# Redesigning a minibinder for a DUF4286 family protein

The target is a DUF4286 family protein from Bacteroidota.

Target sequence: MYLFNETIKINHAVHREWLAWMKVKQIPEMMDTGFFLEYRISRLLGTDESDGFTYTVQYLCRDFGAYQDFQAQQAAHFERQLHERYADQYVVFRSVMKVVEAGGFN

Starting binder sequence: MERSVVEIFRLRSGRTLAVELIEEGSDRVVLRISGLFGSFTASMPRSNAEPVIKKHIRQFLKVFLDVDVDDVEIEVDPEDGRVRLRQ

Predicted complex (target, then binder):
């Protein structure tokens, strides 16, 4: 399995509105593509927060082919969607990771 | 009206890096840095773009591509904001 990660620093003034928009619009549409099994959105702690908050949004892909197909077919659309609404309000770093192990705690 | 300049750099490792600068309106620049396994995007005011562009390129090279940033010179053309990398 592979994890598509977005690390986004979002300006203070819009962060609550952006978080709500992510939950009701972008994340549901990302999941609706069918390329992802799960998502997780988290706030990254211990970073410089003088000008914004840092979040991670992670999308689980079944295999690397699903990630590649998403990049080829859909990634530009979602990048533009974010940019059109929040231009100048964020920086984002995107990466893909191979899942080495995942486990439960009971 | 957006204008976009894409510069592609081949590193000593054989990996490639694409740097894209997109002008938005008269006062904004969007920086996109792309490699095979990741990308970085930031929007910034044109008036302070050069040091911010250099900082993000250095950080991407160091963190994502494991490049010694002291071995790379980064130039931004003051006329149109085009980026040049030298190793």
């Amino acid at each position: 399995m592979y994890l598509f990660n977005e690390t986004i620093k979002i300006n203070h003034a819009v962060h609550r509105e952006w978080l709500a928009w992510m939950k009701v619009k972008q994340i549901p549409e990302m999941m609706d593509t069918g390329f992802f099994l799960e998502y997780r959105i988290s706030r990254l702690l211990g970073t410089d927060e003088s000008d914004g908050f840092t979040y991670t949004v992670q999308y689980l892909c079944r295999d690397f082919g699903a990630y590649q197909d998403f990049q080829a077919q859909q990634a530009a659309h979602f990048e533009r969607q974010l940019h059109e609404r929040y231009a100048d309000q964020y920086v984002v770093f995107r990466s893909v990771m191979k899942v080495v192990e995942a486990g439960g705690f009971n | 009206m957006e204008r976009s300049v894409v510069e592609i750099f081949r590193l000593r490792s054989g990996r490639t890096l694409a740097v894209e600068l997109i002008e938005e309106g008269s006062d904004r620049v969007v920086l996109r840095i792309s490699g095979l396994f990741g990308s970085f995007t930031a929007s910034m005011p044109r008036s302070n773009a050069e040091p911010v562009i250099k900082k993000h390129i250095r950080q991407f090279l160091k963190v994502f591509l494991d490049v010694d940033v002291d071995d790379v010179e980064i130039e931004v053309d003051p006329e149109d904001g085009r980026v040049r990398l030298r190793q």

All structures and binding effects described here are predicted by computer, and none has been measured.

## 1. F60L

The binder's Phe60, on its first helix, rests against target Phe93. With F60L, the variant is predicted to bind worse, so the starting sequence remains the working design. The variant cannot be placed reliably on the target, perhaps because leucine lacks the flat ring that suits an aromatic neighbour.

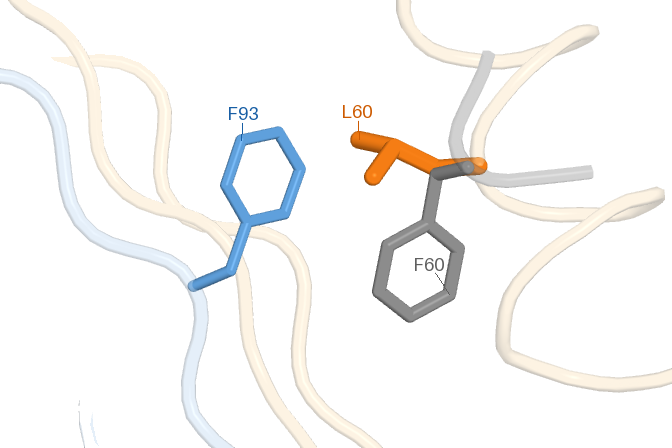
F60L beside target Phe93, with the old side chain gray, the new one orange and the target blue. Only one of the repeated predictions is pictured each time, with dashes for its possible hydrogen bonds; only those that persist from model to model count as bonds in the text.

## 2. H56Y

His56, on the same helix, makes no lasting contact with the target. H56Y is expected to enhance affinity and enters the working design. Tyr56 just grazes target Val91, and its larger ring may begin to cover that hydrophobic side chain.

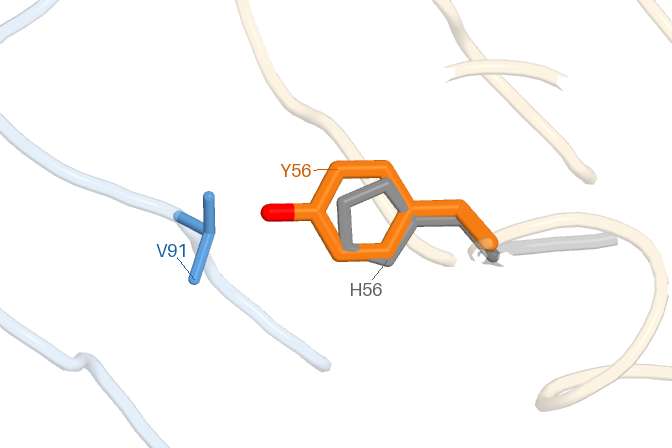
H56Y beside target Val91.

## 3. F40A+T41A

Both replacements lie on the binder's fourth strand. Phe40 contacts target Val91, Val92 and Phe93, while Thr41 pairs with target Val92 through backbone hydrogen bonding. The variant comes out far ahead in the prediction and becomes the working design.

Ala40 still touches target Phe93, and Ala41 keeps the pairing. Binder Tyr56, Gln59 and Phe64 now settle against target Val91, Phe93 and Ser95, respectively, although binder Phe37 loses some contacts. A slimmer strand probably lets the helix approach, but neither replacement can be credited alone.

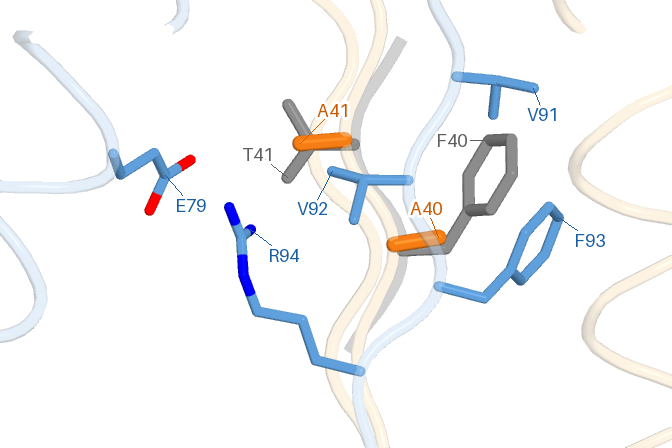
F40A+T41A with target Val91, Val92 and Phe93.

## 4. R32S+Y56K+F60W

Arg32, on the binder's third strand, forms a salt bridge with target Glu79, while Tyr56 and Phe60 cover target Val91 and Phe93. Replacing all three is expected to reduce affinity sharply, and the variant is dropped. No dependable binding arrangement emerges. A charge beside valine or an oversized ring beside phenylalanine could each be responsible.

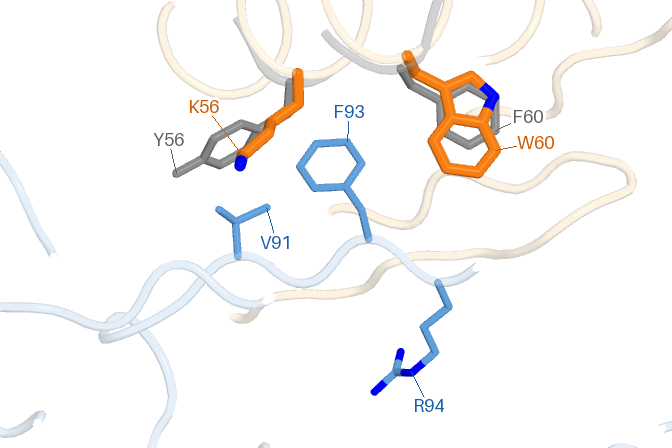
Y56K and F60W overlaid on the earlier pose, near target Val91, Phe93 and Arg94.

## 5. P45R+F64W

Pro45, on the fourth strand, brushes target Asp88, and the binder's helical Phe64 lies against target Phe93, Arg94 and Ser95. Predicted binding is much worse, so neither replacement stays. The binder's placement becomes uncertain; tryptophan may be too bulky here, though its effect is not isolated.

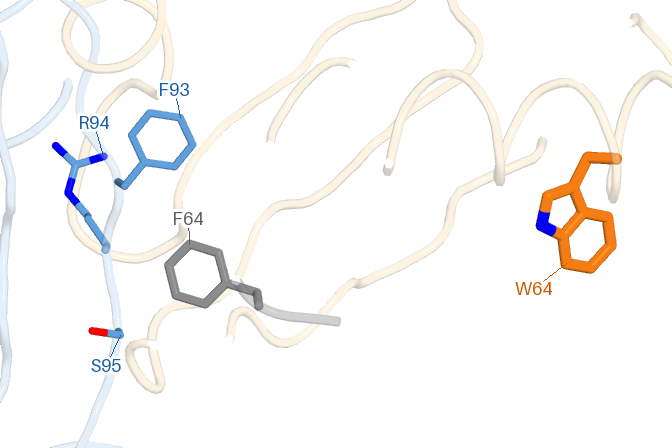
F64W overlaid on the earlier pose, near target Phe93, Arg94 and Ser95.

## 6. R28D+A40P+S43A+K55R

Target Asp88 forms a salt bridge with Arg28 on the binder's third strand and hydrogen bonds with Ser43 on its fourth. Binder Ala40 touches target Phe93, and helical Lys55 skims target Asp51. This variant falls far behind in the prediction and is set aside, with no trustworthy pose. Asp28 plausibly repels target Asp88, Ala43 lacks serine's hydroxyl, and proline may distort the strand.

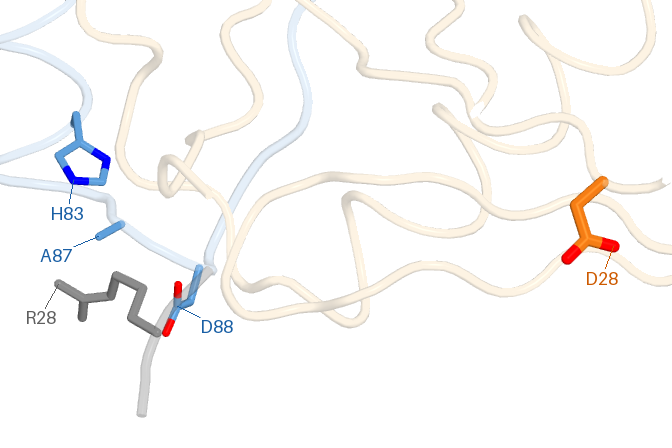
R28D overlaid on the earlier pose, near target His83, Ala87 and Asp88.

## 7. E24R+M44L

Glu24, on the binder's second strand, leans on and hydrogen bonds to target His83. Binder Met44 makes a backbone hydrogen bond to target Asp88. The variant is predicted to bind much worse and is discarded. Its position on the target is unresolved. Since leucine can make the same backbone bond, losing glutamate's acceptor group seems the likelier cause.

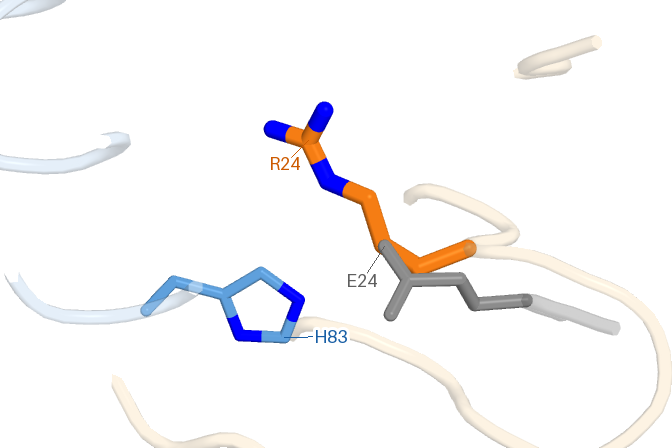
E24R beside target His83.

## 8. G38N+P45K+R84K

On the fourth strand, Gly38 and Pro45 lightly touch target Arg94 and Asp88, while Arg84 on the sixth has no regular partner. Together the replacements are expected to enhance affinity, and all join the working design.

Asn38 and Lys45 make only glancing contacts, and Lys84 no persistent one. Binder Phe37 regains its contact with target Phe64 and its backbone bond to target Val96, while the bridge from Arg32 to target Glu79 disappears. A small adjustment of the strand may explain the gain.

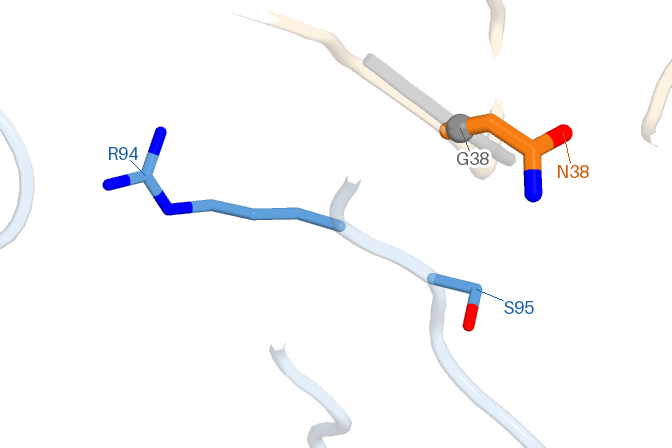
G38N beside target Arg94 and Ser95.

## 9. Y56K

Binder Tyr56, which covers target Val91, is now replaced alone. Y56K comes out far behind in the prediction, so tyrosine stays. No convincing complex forms in the model. A flexible, charged side chain is probably a poor substitute for a ring over this hydrophobic spot.

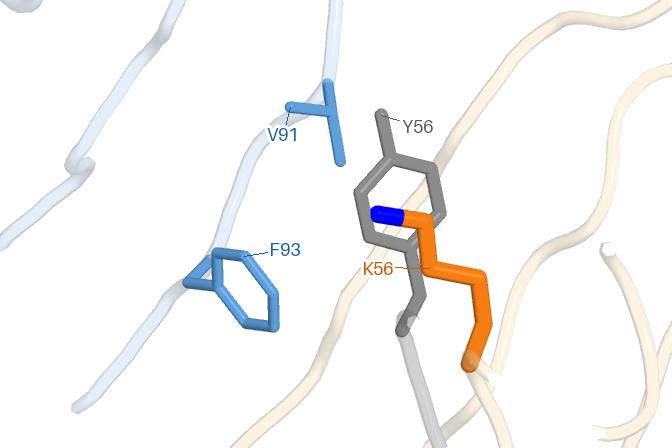
Y56K near target Val91 and Phe93.

## 10. R28K+V67I

Binder Arg28 lies along target Ala87 and Asp88, bridging to the latter, while loop residue Val67 has no stable target contact. The pair is expected to reduce affinity and is not kept. Lys28 preserves the salt bridge but loses target Ala87, and Ile67 remains uninvolved. Arginine's broad end group may therefore matter beyond its charge.

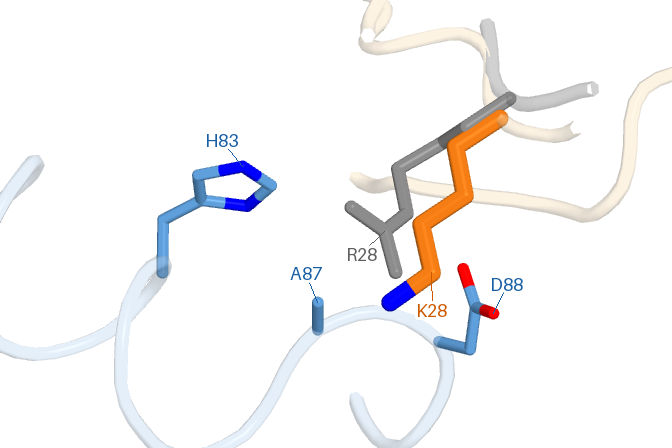
R28K near target His83, Ala87 and Asp88.

## 11. L36N+V52K+V69P

Leu36 and Val69 sit in binder loops and Val52 in the helix, none consistently touching the target. The prediction puts this variant far behind, leaving the working design unchanged. It finds no clear pose, and the contacts offer no explanation. Proline could be straining the binder's own fold.

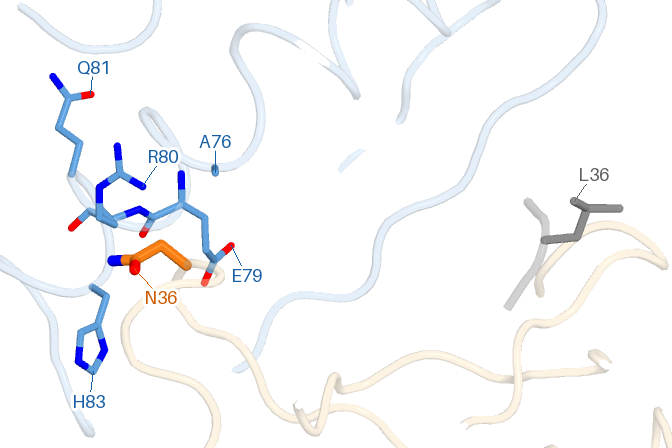
L36N overlaid on the earlier pose, with target Glu79, Arg80 and His83.

## 12. A41Y+M44H

Binder Ala41 and Met44 hold target Val92 and Asp88 through backbone hydrogen bonds. The variant is predicted to bind worse and is left behind. Yet both bonds survive, Tyr41 reaches target Glu79, His83 and Tyr90, hydrogen bonding to the histidine, and binder Arg32 recovers its salt bridge. These contacts do not explain the loss, though added bulk or buried polar groups might carry a cost.

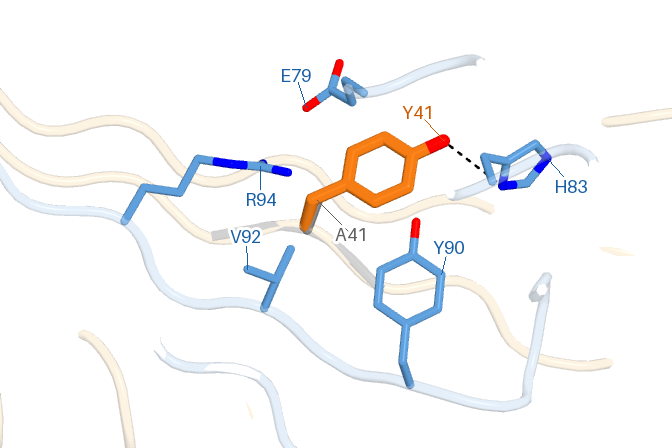
A41Y among target Glu79, His83, Tyr90 and Val92.

## 13. E24R+A40F+A42G+Q59Y

Binder Glu24 engages target His83, Ala42 meets target Val91, and Ala40 and Gln59 both touch target Phe93. A large reduction in affinity is expected, and the working design stands. The variant docks without any certainty. Restoring Phe40 may crowd the helix and glycine may loosen the strand, while E24R is already suspect from variant 7.

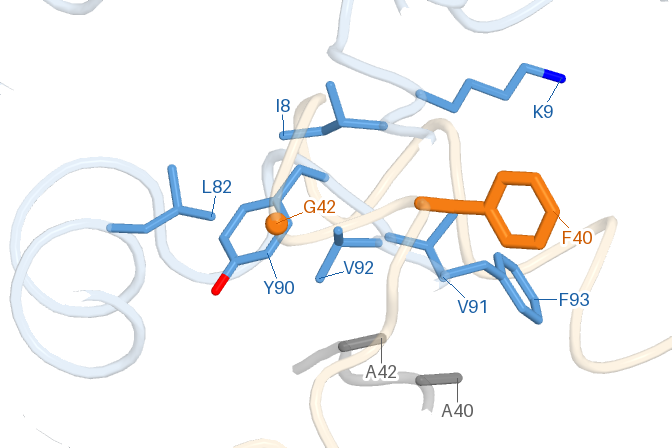
A40F and A42G overlaid on the earlier pose, near target Val91, Val92 and Phe93.

## 14. V5K+F37G+V52K

The binder's loop residue Phe37 contacts target Phe64 and Val96, with a backbone bond to the latter. Val5, on the first strand, and Val52 lack regular target partners. This combination is predicted to bind much worse and is rejected. Gly37 only brushes target Tyr67, neither new lysine engages, and binder Lys55 comes near target Lys9. Charge repulsion or a disturbed binder fold could contribute.

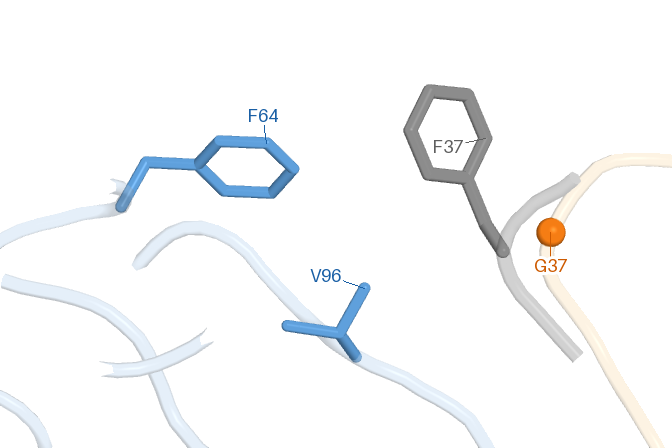
F37G beside target Phe64 and Val96.

## 15. R28L+S39D+A41T

Binder Arg28 bridges to target Asp88, while Ser39 and Ala41 pair with the backbone of target Arg94 and Val92. The variant lands far behind in the prediction and goes no further. None of the new residues holds a contact, and binder Glu24, Phe37 and Ser43 lose interactions too. Removing the charged anchor while altering the strand probably undoes the pairing.

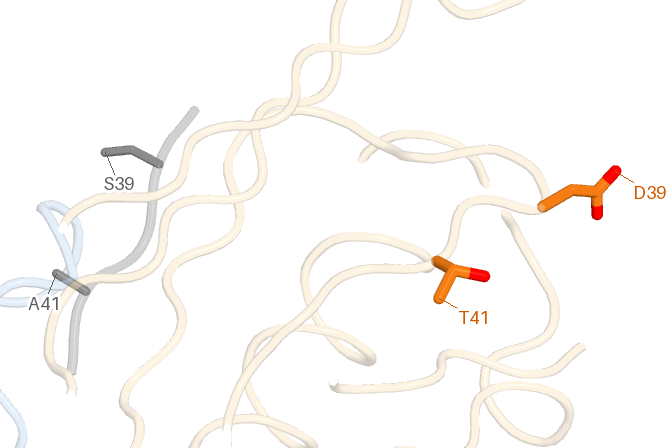
S39D and A41T, with the old binder overlaid on the new pose.

## 16. F64M

The binder's Phe64 sits against target Phe93 and Ser95. F64M is expected to reduce affinity greatly, so phenylalanine is retained. The binder shifts, and Met64 meets target Thr7 and Phe93 instead. The rigid shape of the phenyl ring seems to help seat the helix.

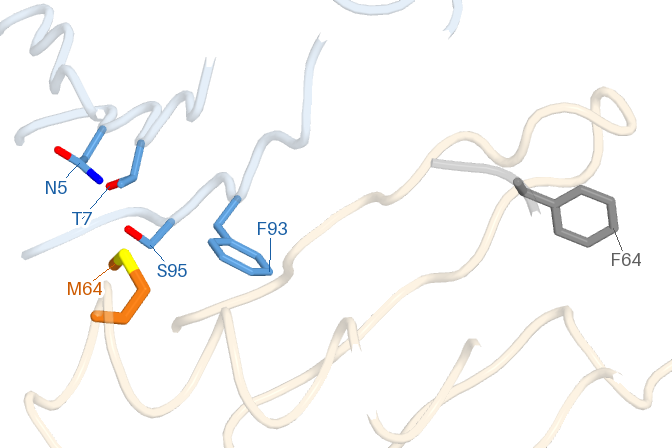
F64M near target Thr7, Phe93 and Ser95, with the old binder overlaid on the new pose.

## 17. L36N+F37G+V52K+V63M

Binder Phe37 touches target Phe64 and Val96, whereas Leu36, Val52 and helical Val63 have no sustained target contact. The variant is predicted to bind better and becomes the working design.

Met63 now reaches target Phe93, Gly37 grazes target Tyr67, and Asn36 and Lys52 remain unengaged. Methionine's longer reach may outweigh the lost loop contacts, although no variant isolates it. The other replacements also appear in variants 11 and 14, which casts suspicion on V69P and V5K there.

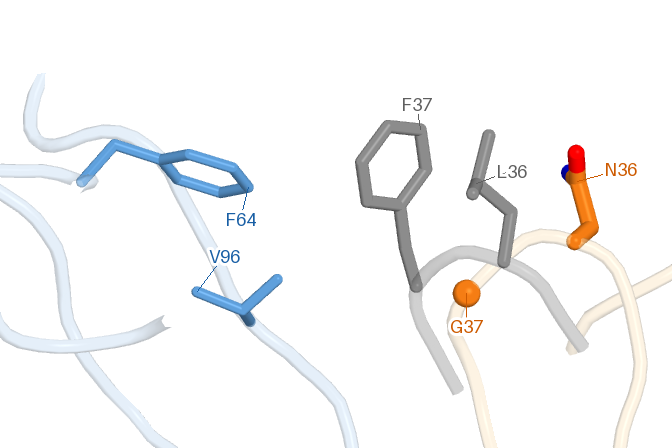
L36N and F37G with target Phe64 and Val96.

## 18. F60Y

F60Y adds a hydroxyl to binder Phe60, which rests on target Phe93. Predicted binding is about the same, and the working design keeps phenylalanine. Tyr60 touches target Phe93 only lightly. Taken with the leucine and tryptophan variants, this suggests that a ring of about this size suits the position.

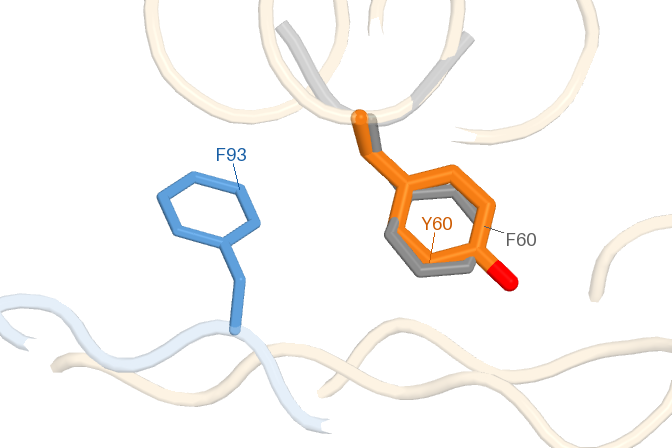
F60Y beside target Phe93.

## The final design and what the target wants

Variant 17 is the best overall and is predicted to bind far better than the start. It carries L36N+F37G+G38N+F40A+T41A+P45K+V52K+H56Y+V63M+R84K.

Final sequence: MERSVVEIFRLRSGRTLAVELIEEGSDRVVLRISGNGNSAAASMKRSNAEPKIKKYIRQFLKMFLDVDVDDVEIEVDPEDGRVKLRQ

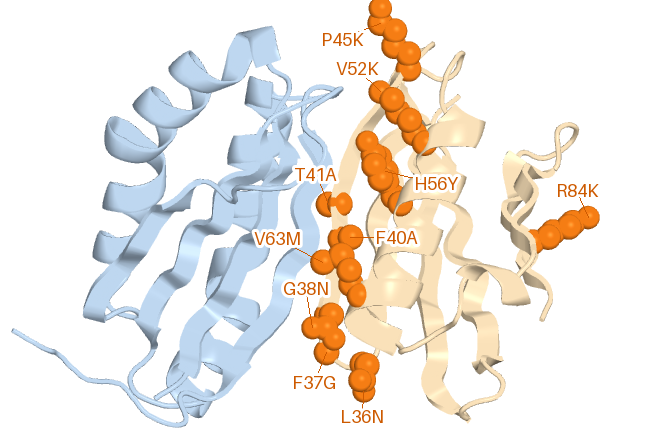
The final complex, with the target pale blue, the binder pale orange and side chains that differ from the start as orange spheres.

The predictions favor a binder strand that pairs with target Arg94 and Val92 through positions 39 and 41, with small alanines at 40 to 42. Beside it, the helix covers target Val91 with Tyr56 and surrounds target Phe93 with Gln59, phenylalanine or tyrosine at 60, Met63 and Phe64.

Around this hydrophobic centre, they favor matched polar partners: Arg28 and Ser43 for target Asp88, Glu24 for target His83, and Lys55, which forms a salt bridge with target Asp51 in the final model. The binder's Arg32 bridge and Phe37 contacts appear dispensable.

The predictions argue most directly against lysine at binder position 56, leucine at 60 and methionine at 64. With less certainty, because the replacements come in groups, they also disfavor bulk or proline in the middle of the pairing strand, tryptophan at 60 or 64, and reversed charges at 24 or 28.